Our target is a bacterial protein of the MGMT family, and the sequence we work with may be just one domain of it.

Target sequence: MARKPTPVPFMARVLSVVRRIPPGRVATYGDVAALAGRPRAARAVGNIMRGCRRPDVPCHRVIAAGGRLGGYGGREMLKRSLLAAEGVIVSGQRVRELERVRWDP

The binder is a helical miniprotein of 73 residues, starting as: GGDSKEKKELKKAKKAAKKVYKKAAKYIKKNYKDPAKELTNEKLGKIVNKFGPDFSDDAKMVLKVMLSPFIKQ

Folding the sequences together gives this model.
Amino acid sequence: MARKPTPVPFMARVLSVVRRIPPGRVATYGDVAALAGRPRAARAVGNIMRGCRRPDVPCHRVIAAGGRLGGYGGREMLKRSLLAAEGVIVSGQRVRELERVRWDP
Amino acid sequence: GGDSKEKKELKKAKKAAKKVYKKAAKYIKKNYKDPAKELTNEKLGKIVNKFGPDFSDDAKMVLKVMLSPFIKQ
């Protein structure tokens, strides 16, 4: 509260939200968009997730609507492998037991 | 094609992470009495960079996920 803040760019707000997703949990693009303050920006979140190469941000835990896996910059097998290592199983193109694993912050 | 290249890159990332996992896990156990309380995601990222400074981004993420049970909960 000491200084007037500059507006935080949307990408930075998205990455901040994604950092909070625990291992073994997932969030949809829409979930992340809403938490980042732009509930209608799910497509923009998806684009950010596809380009995410930061090992400090668990972008693999963000999925498309309805539990669809979503893109990961051509690294779909890596995304599946990381999720599986955290106990989140993808069958076909959908996360299994979505209600159980969906992050509820 | 594309799938063959992705499989090869994933195998390389996993192999790299596996080579250092045991040492990284031992380091965590030695330096953190209660990793679930003390080990943040930021500190885990620093440990990944310590043991895999020249890893690809994919290999670093694989190692980080392999180590994430230390901070689960």
């Amino acid at each position: 509260m000491a200084r007037k803040p500059t507006p935080v760019p949307f990408m930075a707000r998205v990455l901040s939200v994604v950092r909070r997703i625990p291992p073994g949990r997932v969030a949809t693009y829409g979930d992340v968009a809403a938490l980042a303050g732009r509930p209608r920006a799910a497509r923009a979140v998806g684009n950010i997730m596809r380009g995410c190469r930061r090992p400090d941000v668990p972008c693999h835990r963000v999925i498309a609507a309805g539990g669809r896996l979503g893109g990961y910059g051509g690294r779909e097998m890596l995304k599946r492998s990381l999720l599986a290592a955290e106990g989140v199983i993808v069958s076909g193109q959908r996360v299994r037991e979505l209600e159980r694993v969906r992050w509820d912050p | 094609g594309g799938d063959s290249k992705e499989k090869k890159e994933l195998k390389k990332a996993k192999k790299a992470a596996k080579k250092v996992y045991k040492k990284a896990a031992k380091y965590i156990k030695k330096n953190y009495k209660d990793p679930a309380k003390e080990l943040t995601n930021e500190k885990l990222g620093k440990i990944v960079n310590k043991f895999g400074p020249d890893f690809s981004d994919d290999a670093k993420m694989v190692l980080k996920v392999m180590l994430s049970p230390f901070i689960k909960q």

Let's look at the site. A target helix presents Met77, Leu78, Ser81, Leu82 and Glu86, with Arg75 in the loop leading into it. Neighbouring loops supply Pro55, Asp56 and Pro23. The binder's first helix lies against the stretch from Arg75 to Ser81, while its third helix meets both the target helix and the loops.

Everything I say about structures and binding is computed, with no measurement behind it. In each trial, a script makes substitutions in the working design, meaning the best binder so far, and we compare the result with that design.

## Trial 1: positions 7 and 65

We begin with Lys7 to Phe and Val65 to Asn, and the modelled interface deteriorates. Phenylalanine touches the target's Met77, as lysine does. Valine rests against the target's Leu82 and Glu86, whereas asparagine hydrogen bonds to Glu86 and the Leu82 backbone. Those bonds may not repay the cost of taking an amide out of water, but either substitution could be responsible.

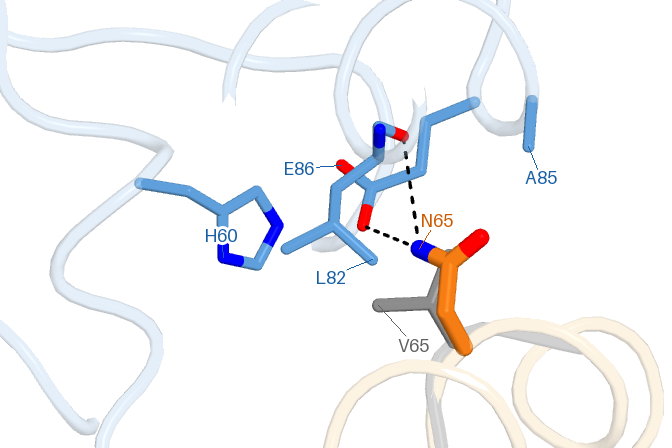
Val65 to Asn near the target's Leu82 and Glu86, with the old side chain gray, the new one orange and target residues blue. These views use one predicted model apiece and draw its polar contacts as dashes; a bond that most other predictions lack is treated as absent in the text.

## Trial 2: positions 57, 58 and 61

With Asp57 to Leu, Asp58 to Asn and Met61 to Val, the modelled interface deteriorates sharply. In the working design, Asp57 only grazes the target, but Asp58 forms a salt bridge with the target's Arg75, and Met61 lies against its Pro55 and Leu82. Losing the charge and shortening the hydrophobic side chain are both plausible costs, though the variant cannot be placed reliably enough to tell.

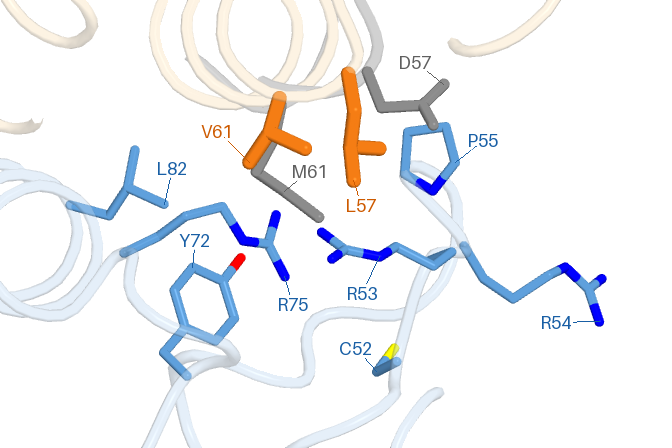
Met61 to Val and Asp57 to Leu, with the target's Arg53, Pro55 and Leu82.

## Trial 3: positions 9, 13 and 61

Next come Glu9 to Arg, Ala13 to Glu and Met61 to Lys. The modelled interface deteriorates greatly, leaving no dependable binding arrangement. Of the original residues, only Met61 steadily touches the target, so I suspect the charge introduced beside the target's nonpolar Pro55 and Leu82.

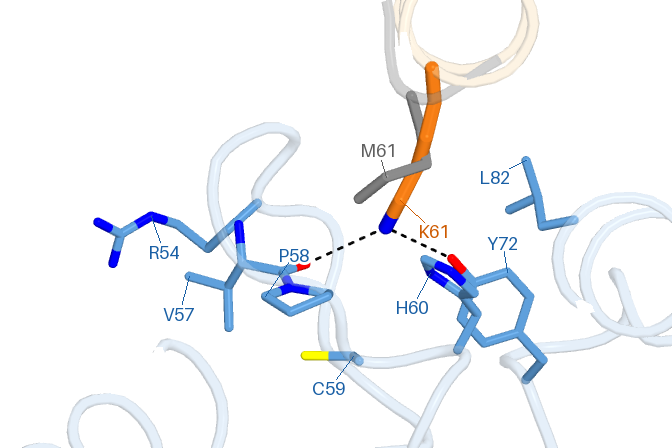
Met61 to Lys among the target's Arg54, Val57, His60 and Leu82.

## Trial 4: position 14

Lys14 to Arg, on its own, makes the modelled interface deteriorate. Both side chains are positive, and both reach from the first helix to hydrogen bond with the target's Ser81. The contacts don't explain the difference.

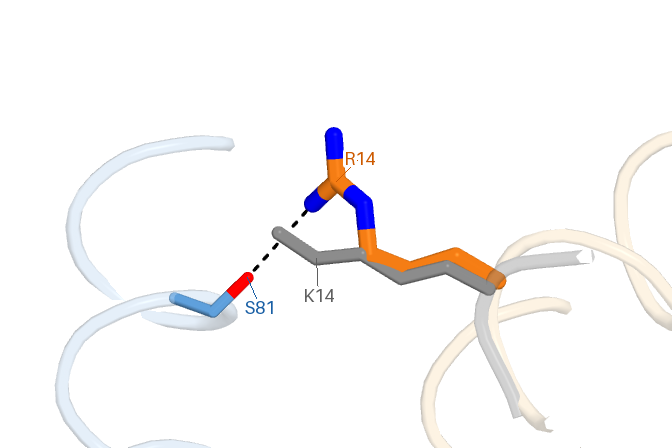
Lys14 to Arg beside the target's Ser81.

## Trial 5: positions 3, 6 and 65

Asp3 to Pro, Glu6 to Asn and Val65 to Ile bring a large deterioration in the modelled interface. The binder's Glu6 hydrogen bonds to the target backbone at Glu76 and Met77, which the shorter asparagine may not reach. Proline could also disturb the first helix, or isoleucine crowd the target's Leu82. With the variant's placement uncertain, these remain guesses.

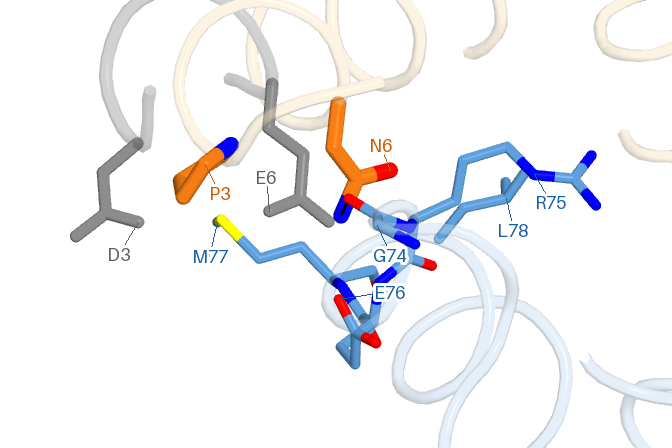
Glu6 to Asn and Asp3 to Pro, with target residues Gly74 through Leu78.

## Trial 6: position 14

Now take Lys14 to Phe. The modelled interface deteriorates severely, and no trustworthy docking emerges. A phenyl ring cannot supply lysine's hydrogen bond to the target's Ser81. Arginine keeps that bond and suffers less, which suggests that the bond matters, along with something about lysine's shape or flexibility.

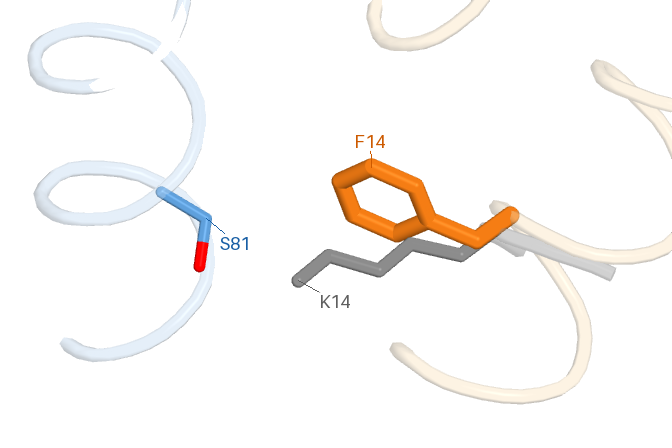
Lys14 to Phe beside the target's Ser81.

## Trial 7: positions 3, 58 and 60

When Asp3 to Pro joins Asp58 to Arg and Lys60 to Gln, the modelled interface deteriorates steeply. There are no reliable new contacts to inspect, but a positive charge replaces the acidic partner of the target's Arg75, so repulsion is plausible. The contact between the binder's Lys60 and the target's Pro55 may suffer too.

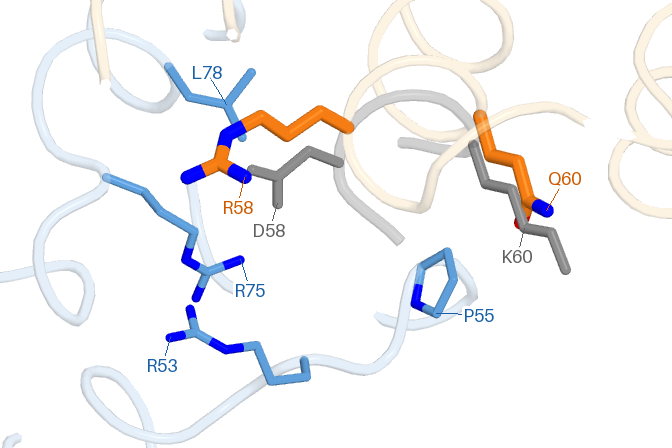
Asp58 to Arg and Lys60 to Gln, with the target's Arg53, Pro55 and Arg75.

## Trial 8: positions 10, 57 and 58

Here we have Leu10 to Val, Asp57 to Thr and Asp58 to Thr. The modelled interface deteriorates, and the binder's position becomes uncertain. Leu10 nestles against the target's Met77, Leu78 and Ser81, where valine may fall short. The charge at binder position 58 also goes, and all the new side chains are beta-branched, which helices generally tolerate less well.

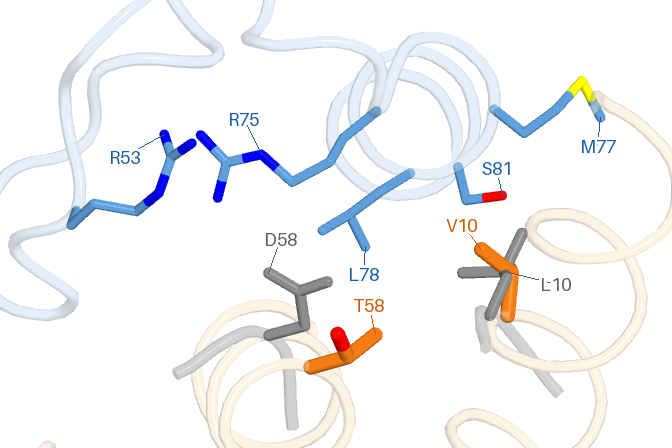
Leu10 to Val and Asp58 to Thr, with the target's Arg75, Met77, Leu78 and Ser81.

## Trial 9: position 45

With Gly45 to Leu, the modelled interface improves. Glycine, in the binder's second helix, has no lasting contact with the target, while leucine reaches its Pro55 and Asp56. Covering that loop seems to outweigh the loss of a hydrogen bond from the binder's Lys64 to the Asp56 backbone. This variant replaces the starting sequence as our working design.

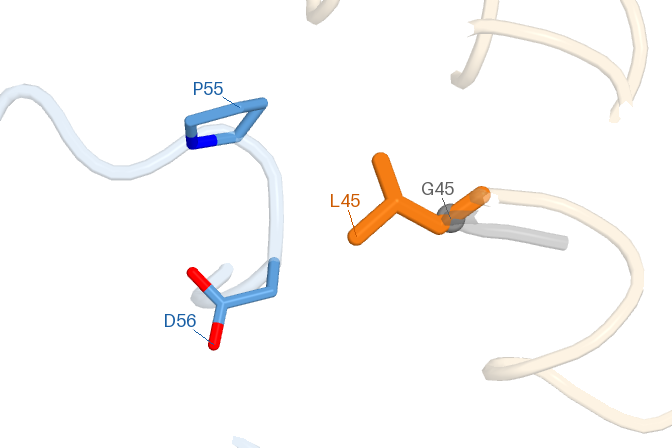
Gly45 to Leu beside the target's Pro55 and Asp56.

## Trial 10: positions 61 and 68

Pair Met61 to Lys with Ser68 to Thr, and the modelled interface deteriorates. Lysine still touches the target's Leu82 and hydrogen bonds to its backbone at Arg54 and Val57, but gives up methionine's contact with Pro55. Threonine only brushes the target's Pro23, where serine sits closer. Partly burying a charge may be the cost, though this trial doesn't isolate it.

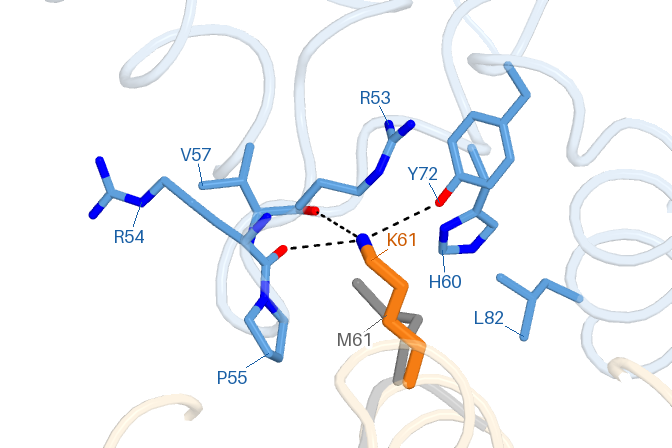
Met61 to Lys with the target's Arg54, Pro55, Val57 and Leu82.

## Trial 11: positions 9, 36 and 45

The substitutions are Glu9 to Arg, Ala36 to Asp and Leu45 to Gly, and the modelled interface deteriorates markedly. Glycine surrenders leucine's contacts with the target's Pro55 and Asp56. The new arginine skims the target's Gly74 and like-charged Arg75, while binder loop position 36 stays out of steady contact. Both the lost packing and the added positive charge could contribute, despite a new hydrogen bond from the binder's Glu6 to the target's Leu78 backbone.

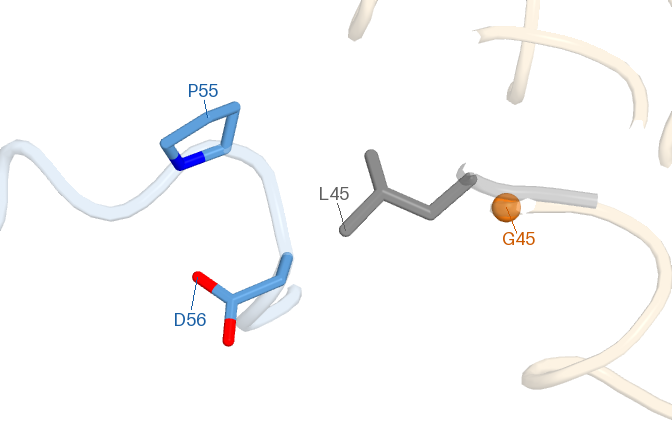
Leu45 to Gly beside the target's Pro55 and Asp56.

## Trial 12: positions 6, 13 and 68

Now we combine Glu6 to Gln, Ala13 to Ile and Ser68 to Thr. The modelled interface improves. Glutamine keeps the hydrogen bonds to the target backbone at Glu76 and Met77 and extends them to Gly74, probably because an amide can donate as well as accept. Isoleucine reaches the target's Leu78, which alanine does not, and threonine stays against its Pro23. The binder's Met61 also picks up the target's His60. We can't apportion the credit, and all three substitutions enter the working design.

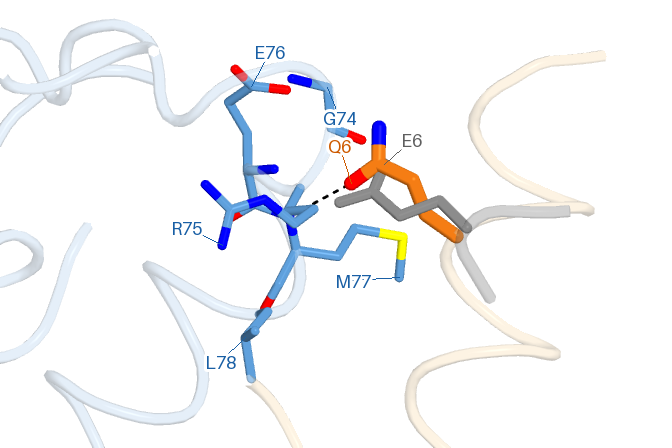
Glu6 to Gln with the target's Gly74, Glu76 and Met77.

## Trial 13: position 45

After Leu45 to Arg, the modelled interface deteriorates. Leucine covers the target's Pro55 and Asp56, but arginine hardly meets Asp56, despite their opposite charges. Elsewhere, the binder's Ile13 leaves the target's Leu78, its Asp58 loses a salt bridge to the target's Arg53, and its Lys64 lets go of the Pro55 backbone. This spot appears to favor nonpolar packing over charge pairing.

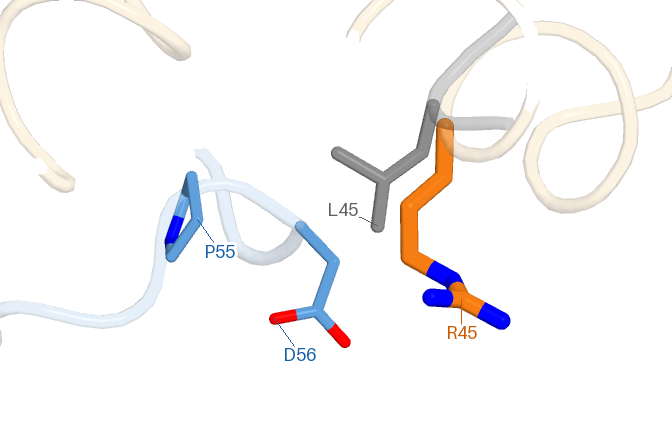
Leu45 to Arg beside the target's Pro55 and Asp56.

## Trial 14: positions 6 and 61

Gln6 to Glu together with Met61 to Gln makes the modelled interface deteriorate. Glutamate trades the backbone bond at the target's Gly74 for one at Leu78, and brings its charge close to the target's Glu76. The new Gln61 hydrogen bonds to the target's His60 and Tyr72 but leaves Pro55. Repulsion, lost hydrophobic contact or both could account for the result.

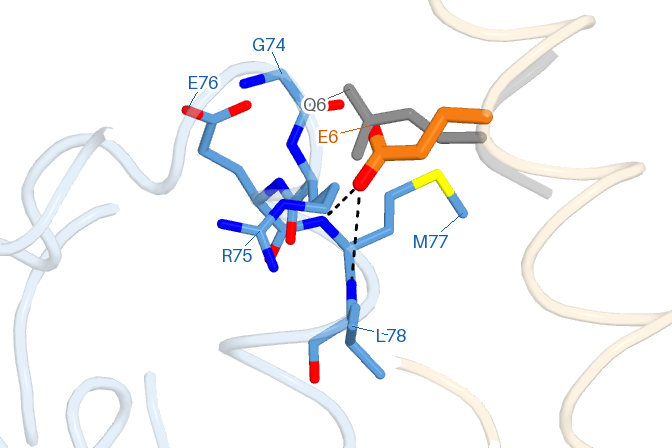
Gln6 to Glu with the target's Gly74, Glu76 and Leu78.

## Trial 15: positions 6 and 64

This time Gln6 to Glu comes with Lys64 to Phe, and the modelled interface deteriorates sharply. Binder position 6 loses its hydrogen bonds and merely leans on the target's Met77. Phenylalanine lies against the target's Pro55 and Asp56, without lysine's bond to the Pro55 backbone. The binder's Ile13, Asp57 and Asp58 lose contacts as well.

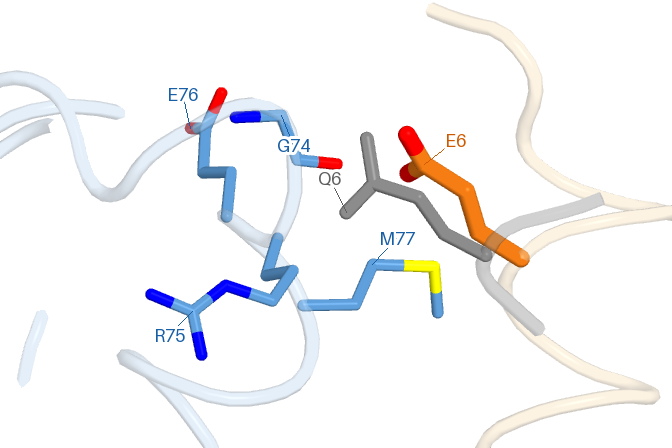
Gln6 to Glu with target residues Gly74 through Met77.

## Trial 16: position 64

What about Lys64 to Phe alone? The modelled interface deteriorates greatly, so this substitution is enough for a large loss. The ring touches the target's Asp56 but cannot hydrogen bond to the Pro55 backbone. The binder's Asp57, Asp58 and Met61 also part from the target's Pro55, Arg53 and His60, respectively. I infer that lysine helps seat the third helix against this loop.

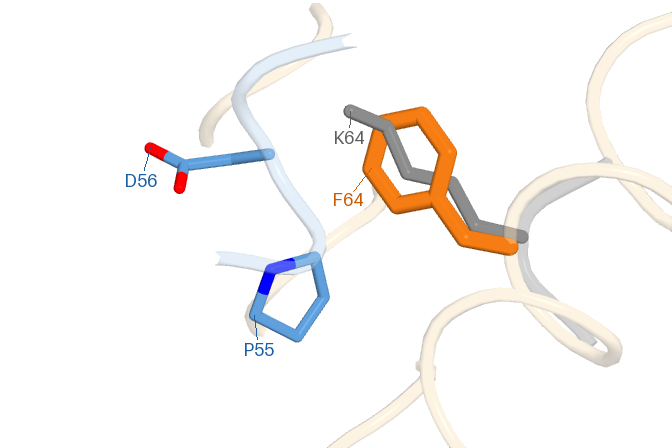
Lys64 to Phe beside the target's Pro55 and Asp56.

## Trial 17: positions 41 and 69

With Asn41 to Arg and Pro69 to Ile, the modelled interface improves, and we keep both. Neither original residue consistently meets the target. Isoleucine now touches the target's Ala85, and removing proline may steady the third helix. Arginine, on the second helix, lies against the target's Arg19. Arginines can stack despite their like charges, but we can't tell whether this pair helps or is just tolerated. Meanwhile, the binder's Met61 loses contact with the target's His60.

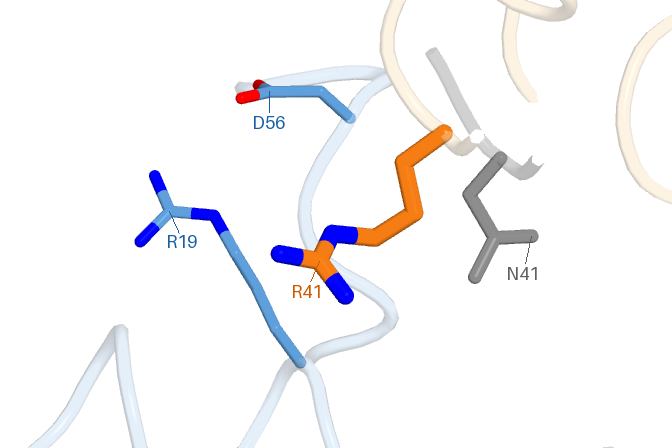
Asn41 to Arg with the target's Arg19 and Asp56.

## What this target wants

The design from trial 17 is the best overall, with a confidently predicted interface that is greatly improved over the start. It carries Glu6 to Gln, Ala13 to Ile, Asn41 to Arg, Gly45 to Leu, Ser68 to Thr and Pro69 to Ile.

Final sequence: GGDSKQKKELKKIKKAAKKVYKKAAKYIKKNYKDPAKELTREKLLKIVNKFGPDFSDDAKMVLKVMLTIFIKQ

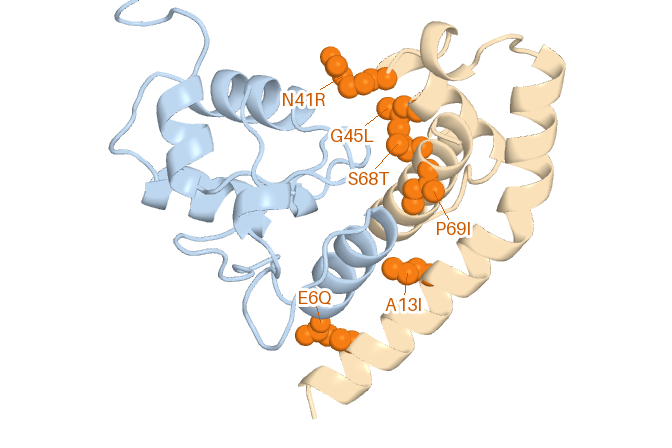
The final complex, with the target pale blue, the binder pale orange and side chains that differ from the start as orange spheres.

So what do the predictions favor? The clearest lessons come from single substitutions: leucine at binder position 45 to cover the target's Pro55 and Asp56, lysine at 64 to bond with the Pro55 backbone, and lysine at 14 to bond with the target's Ser81.

More tentatively, the combined substitutions favor glutamine at binder position 6 for the target backbone around Gly74, and aspartate at 58 opposite the target's Arg75. They also favor aliphatic side chains at binder positions 10, 13, 65 and 69 along the target helix, with methionine at 61 spanning the target's Pro55 and Leu82.

The predictions argue against phenylalanine in place of either hydrogen-bonding lysine, and against arginine at 14 or 45. They also suggest keeping polar side chains out of 61 and 65, even when those offer new hydrogen bonds.